The target was the alkyl hydroperoxide reductase AhpD from Photobacterium, or possibly one domain of it. Its site was a mostly helical surface with some loop residues, mixing hydrophobic and charged side chains.

Target sequence: MSVIDDQIALLSSLLTKQTDLTNDNLVYATWAAALNSQSKYVVENISKQIKRPDVDTLQDIEYAISRMGVTNPYFIARQFVDIKQGGSLNSLHFQPLHALNIKNETAYHYACVVVSLMNGGHMCLASHVNSLLERNETEQSIDAAMRLAAVCCSLSKRTFIDDILNNNH

Starting minibinder, 72 residues: MRRRRKRELIRLVRRAVRGEPGGLTPEDVESFDEDEVRFLIAFLEAGEVQTKTAIRLLRAARARLAELEAAA

In silico complex, binder last:
Amino acid sequence: MSVIDDQIALLSSLLTKQTDLTNDNLVYATWAAALNSQSKYVVENISKQIKRPDVDTLQDIEYAISRMGVTNPYFIARQFVDIKQGGSLNSLHFQPLHALNIKNETAYHYACVVVSLMNGGHMCLASHVNSLLERNETEQSIDAAMRLAAVCCSLSKRTFIDDILNNNH
Amino acid sequence: MRRRRKRELIRLVRRAVRGEPGGLTPEDVESFDEDEVRFLIAFLEAGEVQTKTAIRLLRAARARLAELEAAA
């Protein structure tokens, strides 16, 4: 028994067994988590079960990672800083979402949920979840994406832990 | 603004986007104070909203903020 057996089982179940988060929504959530984790261990594990998506899908995922990298800290910070200037996507120089030629908008929001959870961007997380709910996505599917993000956060630590504890360096 | 009120606004938006009774309406937003309207705008902007209900709420919140700023 390995100390990460539960996390490996959860990831495997989410990718191969559960039926709530499927198709493009699963692909976007999974690869957003893998790429946002910055962990080769996570990417390698996920690549074995879900192939690297095409360039258009990767572009949507990269938008989610890049844009949430700004909005996650910015909108959390504004909950603690009481200033009137700013507080809009325009103040962040964001083009409107429709101008980005997003291939799959529902799946993009799943990527944003995953990235926001991993970054601690709780305000963006809640708001993107609402967008999914308005698109008639189920709570079961959204929770699956959240569990996927959480397990990738855990597994992302393995490269450093294994490096330190294996005396390979 | 108090944490309880922030949580309540998030719940009201969620009810609205789910089409449930008692959700936040554009009419409700017309009577918001400055703290409430600024929080609502920030919440909706943070989610990059583009869906019908969320956009209607954002437009109402922006209009209310402009009204409050003109009165100050």

All structures and binding effects here were computed, and only experiments could confirm them. Each step was compared with the parent, the best design up to that point.

## Step 1: E45S

Glu45, in the binder's third helix, lay against target Phe75, Ser88 and Leu89 and hydrogen-bonded to the Leu89 backbone. With serine, predicted affinity was much lower. Only the Phe75 contact survived, and binder Gly47 and Glu48 also lost contacts, suggesting that the segment had loosened.

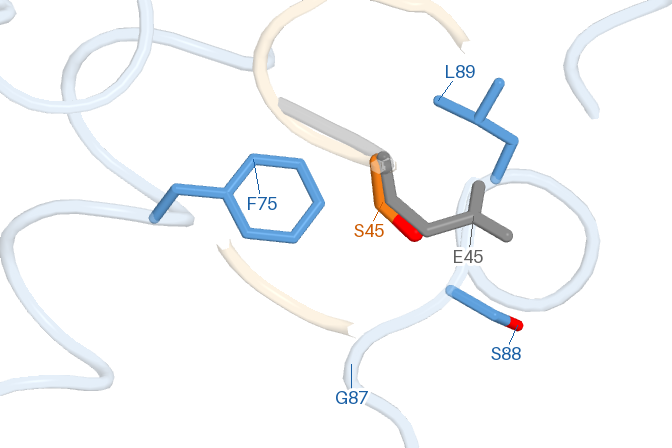
E45S beside target Phe75, Ser88 and Leu89, with the old side chain gray, the new one orange and target residues blue. Each close-up shows one of several predicted models, with close polar atoms joined by dashes; a bond that most other predictions lack is treated as absent in the text.

## Step 2: R38D

In the same helix, binder Arg38 rested on target Lys84 and hydrogen-bonded to its backbone. The replacement gave a poorer predicted binder. Aspartate made no steady contact despite being opposite in charge to lysine, probably because it was short and could not donate that bond.

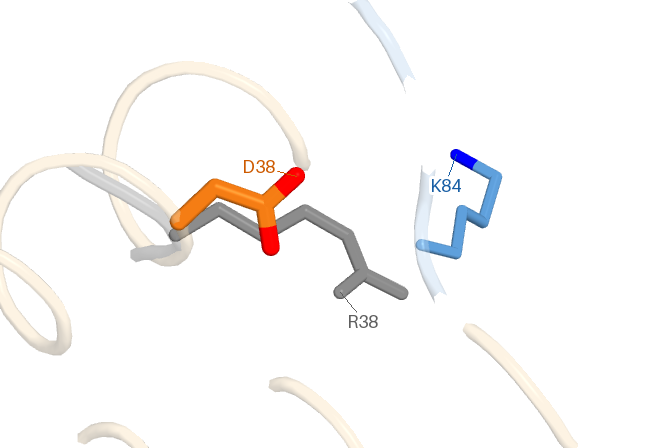
R38D near target Lys84.

## Step 3: F39I + A42M

Binder Phe39 touched target Gln79 and Met123, while binder Ala42 touched target Phe75. The calculation disfavored the pair. Met42 additionally reached target Arg78, but Ile39 had no lasting contact. Losing the ring may have outweighed the gain, though neither replacement was tested alone.

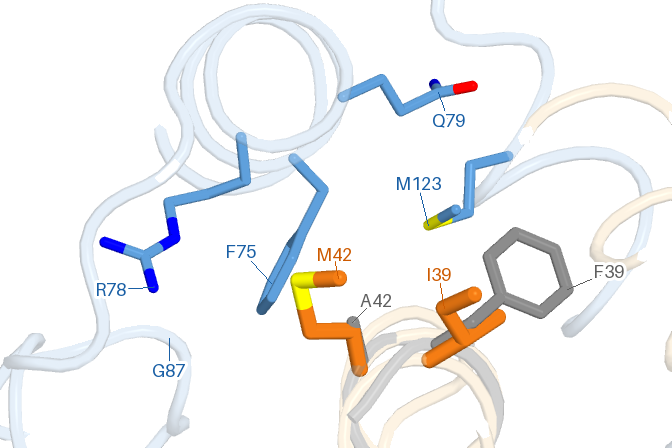
F39I + A42M with target Phe75, Arg78, Gln79 and Met123.

## Step 4: E48L

From the loop after the third helix, binder Glu48 formed a salt bridge with target Arg67, hydrogen-bonded to Tyr108, and contacted Met68, Leu89 and His128. The predicted effect was strongly negative. The complex could no longer be modelled reliably, plausibly because leucine could supply neither polar interaction.

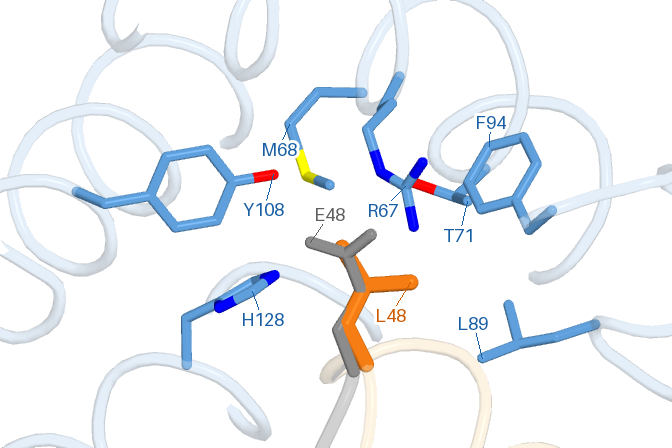
E48L among target Arg67, Met68, Leu89, Tyr108 and His128.

## Step 5: V49L

The binder's next loop residue, Val49, only grazed target Ser127 and Ser131. The leucine variant was expected to be a weaker binder. It settled against Ser131, but binder Glu48 lost touch with target Leu89, so the extra bulk may have shifted the loop.

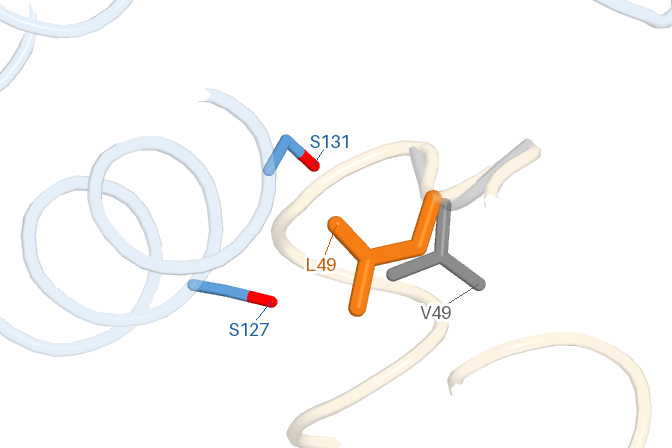
V49L beside target Ser127 and Ser131.

## Step 6: V17T

Val17, in the binder's first helix, sat against target Asn130 and Glu134. Predicted affinity fell. Threonine kept only Glu134, and among other shifts binder Arg18 lost its salt bridge to target Glu139. Although similar in shape, a more polar side chain apparently suited this spot less well.

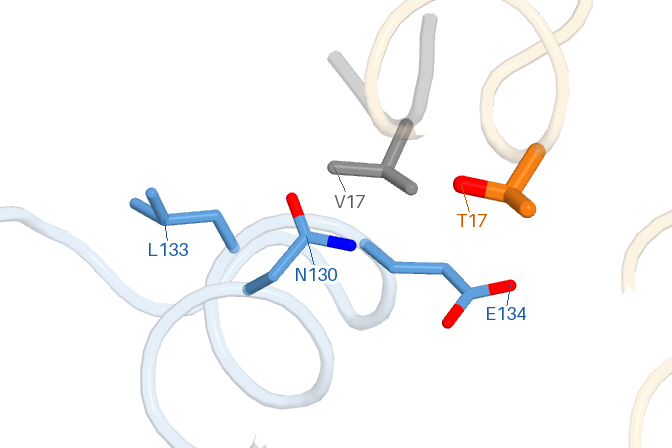
V17T near target Asn130, Leu133 and Glu134.

## Step 7: R38V

This step returned to binder Arg38 and its hold on target Lys84. Valine was disfavored by the calculation. Like aspartate, it made no steady contact, although binder Glu34 now leaned on Lys84. Both results suggested a need for arginine's reach and hydrogen bonding.

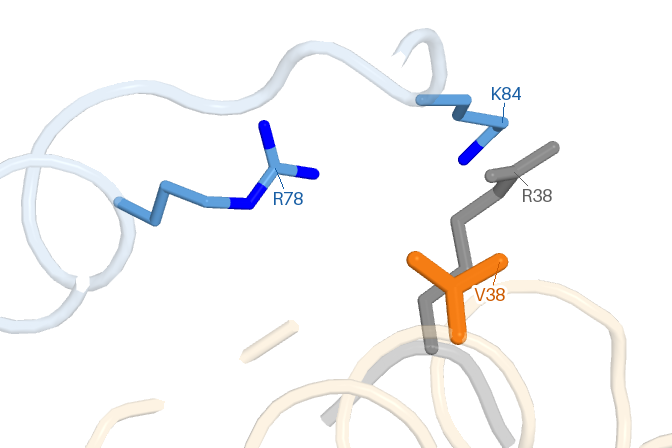
R38V with target Arg78 and Lys84.

## Step 8: Q50D

Gln50, in the binder's loop, touched target Leu97 and hydrogen-bonded to Glu105 and His109. Predicted affinity was higher, and this design became the parent. Aspartate kept the Leu97 and His109 contacts and formed a salt bridge with target Arg135. That pairing probably outweighed sitting near the like-charged Glu105.

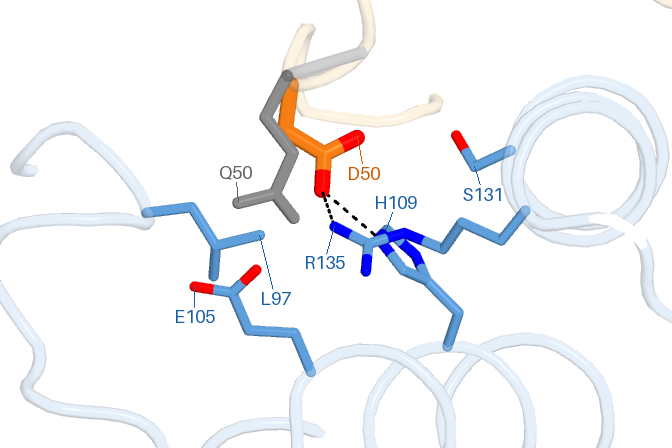
Q50D among target Leu97, Glu105, His109 and Arg135.

## Step 9: E45S

With Asp50 in place, binder Glu45 still touched target Phe75, Ser88 and Leu89 and bonded to the Leu89 backbone. This time serine left predicted affinity about unchanged, and the parent stayed. Serine lost the bond but kept all three neighbors, while binder Asp50 gained a hydrogen bond to target Ser131. A better-anchored loop may have made Glu45 less necessary.

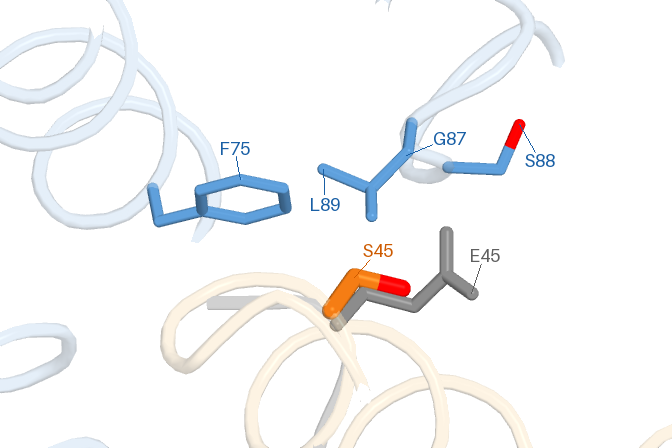
E45S in the Asp50 design, beside target Phe75, Ser88 and Leu89.

## Step 10: A46L + E48K

Binder Ala46 contacted target Phe75, Met123 and Cys124, and its backbone bonded to His128. Binder Glu48 held target Arg67 and Tyr108. The result was a far poorer predicted binder, with no dependable placement on the target. Reversing the charge next to Arg67 was a likely cause, consistent with step 4, but Leu46 could also have contributed.

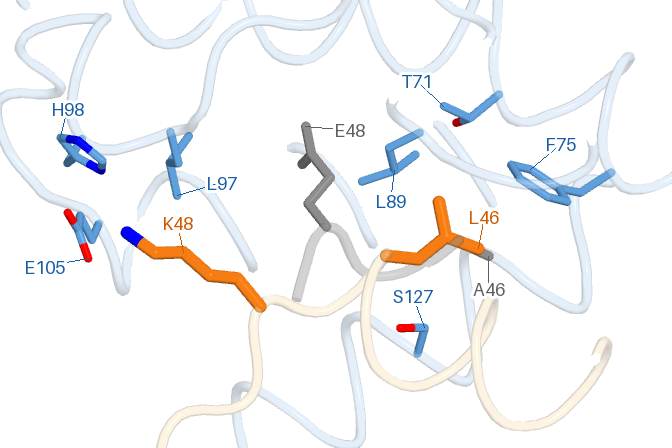
A46L + E48K with target Phe75, Leu89, Leu97 and Glu105.

## Step 11: F43Q

Phe43, in the binder's third helix, covered target Met123, Ala126 and Ser127, with a backbone hydrogen bond to Ser127. The predicted effect was negative. Glutamine preserved only the backbone bond, suggesting that this largely nonpolar patch needed the ring's packing.

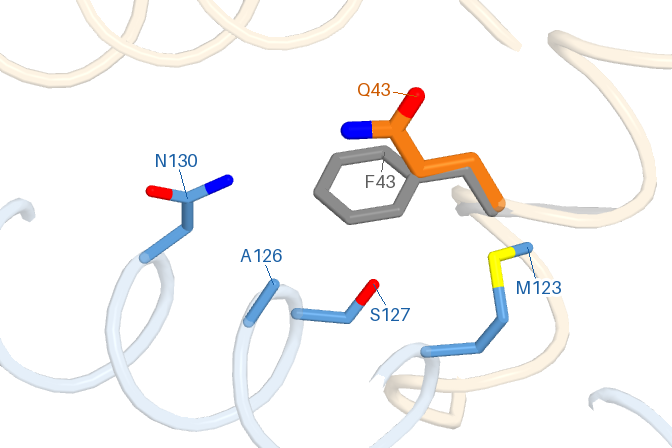
F43Q near target Met123, Ala126 and Ser127.

## Step 12: R18L + G47D

Binder Arg18 formed a salt bridge with target Glu139, and the backbone of binder Gly47 bonded to target Ser127. Together the replacements were heavily disfavored by the calculation. No trustworthy bound model emerged. The missing salt bridge, crowding where glycine had ended the helix, or both could have been responsible.

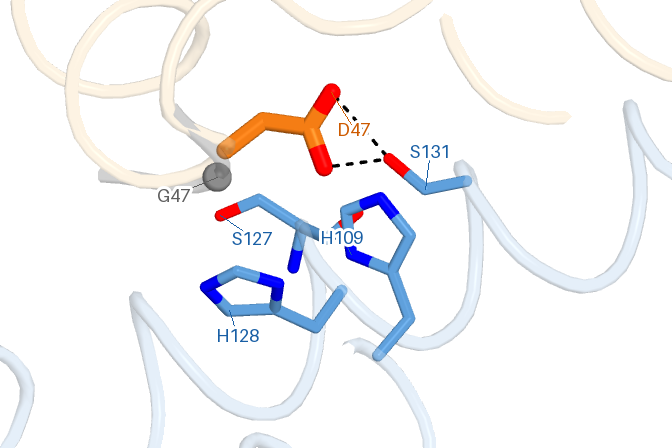
G47D beside target His109, Ser127, His128 and Ser131.

## Step 13: A42Q + A54L

Binder Ala42 touched only target Phe75, and Ala54, in the binder's fourth helix, barely reached target Glu134. The pair made a better predicted binder and became the parent, with Asp50 retained. Gln42 contacted target Phe75, Arg78 and Gly87, hydrogen-bonding to Arg78. Leu54 lay against target Asn130 and Ser131, and its backbone bonded to Glu134. Both seemed to fill unused space, though their contributions could not be separated.

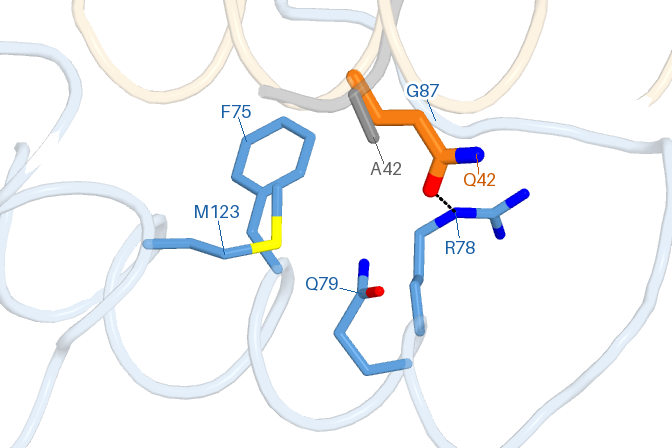
A42Q with target Phe75, Arg78 and Gly87.

## Step 14: K6I + F43W

Lys6, in the binder's first helix, hydrogen-bonded to target Gln79, while binder Phe43 covered target Met123, Ala126 and Ser127. Predicted affinity was lower. Trp43 kept those contacts and added a bond to the Met123 backbone, but Ile6 made no steady contact, and binder Arg14 lost its bonds to target Ala126 and Asn130. These losses may have outweighed the gain, with neither replacement clearly to blame.

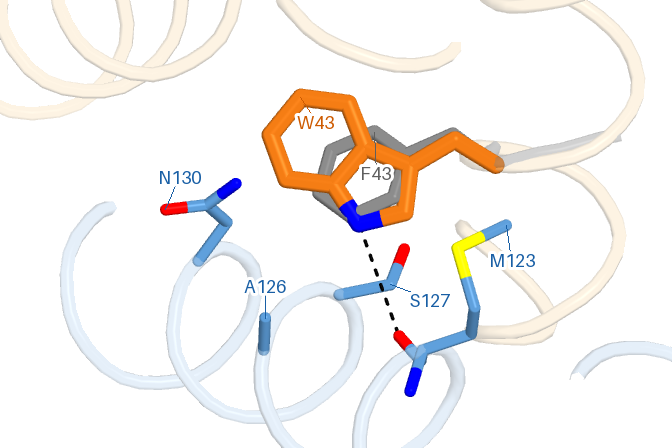
F43W against target Met123, Ala126, Ser127 and Asn130.

## Step 15: E34D

Glu34, in the binder's third helix, formed a salt bridge with target Lys84. The predicted effect was essentially neutral, so the parent was kept. Aspartate made the same bridge, suggesting that the flexible lysine could accommodate either length.

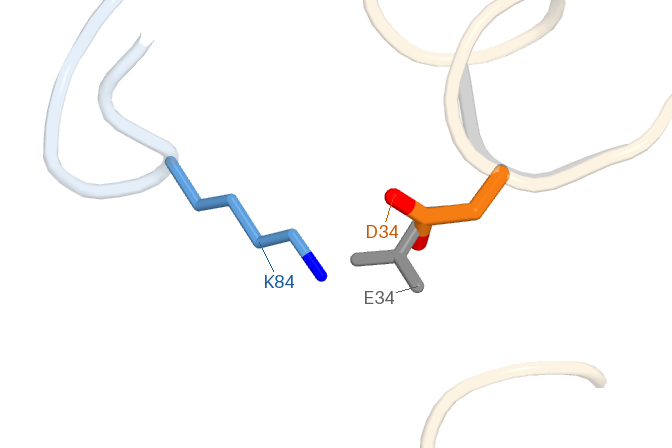
E34D beside target Lys84.

## Step 16: R14N + A46F

Binder Arg14 touched target Leu133 and hydrogen-bonded to Asn130 and the Ala126 backbone, while binder Ala46 contacted target Phe75 and Cys124. The variant was expected to bind about as well as the parent, which remained in place. Asn14 kept only the Asn130 bond. Phe46 left Cys124 but spread across target Thr71, Tyr74, Phe75, Gly87, Ser88, Leu89 and Leu92, while binder Arg38, Gln42 and Phe43 each lost a contact. Gains and losses may have cancelled.

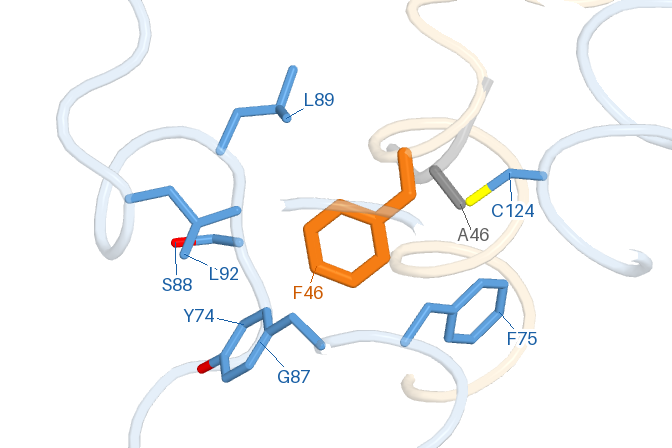
R14N + A46F, showing position 46 among target Tyr74, Phe75, Leu89 and Leu92.

## The final design and its interface

The best design came from step 13 and carried A42Q + Q50D + A54L. Its predicted affinity was much higher than the start's, and its interface was modelled with confidence.

Final sequence: MRRRRKRELIRLVRRAVRGEPGGLTPEDVESFDEDEVRFLIQFLEAGEVDTKTLIRLLRAARARLAELEAAA

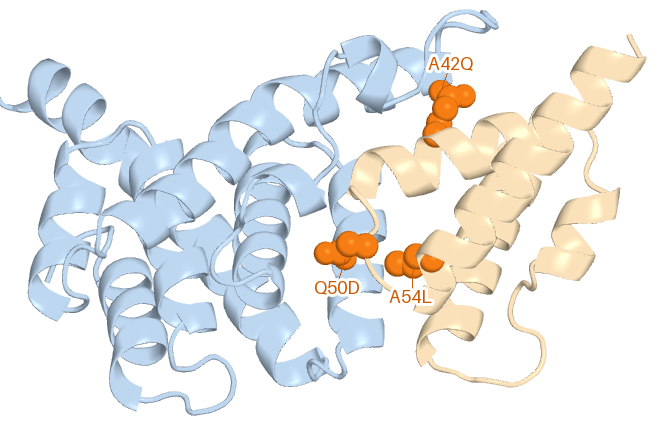
The final complex, with the target pale blue, the binder pale orange and side chains differing from the start as orange spheres.

The predictions favored an interface built around the binder's third helix and following loop. That meant glutamate at binder position 48 for target Arg67 and Tyr108, aspartate at 50 for Arg135 and His109, and phenylalanine at 43 over Met123 and Ala126. Arginine at 38 and either acid at 34 suited target Lys84. Around this core, the calculation preferred valine at binder positions 17 and 49, and Gln42 together with Leu54. Binder Lys6, Arg18, Phe39 and Gly47 looked worth keeping, although each was changed only as part of a pair.

Position 45 tolerated serine only once Asp50 was present, and position 46 accepted a large ring alongside Asn14 without predicted gain. The changes to avoid were removing the acid at 48, shortening 38, making 17 or 43 polar, and enlarging 49.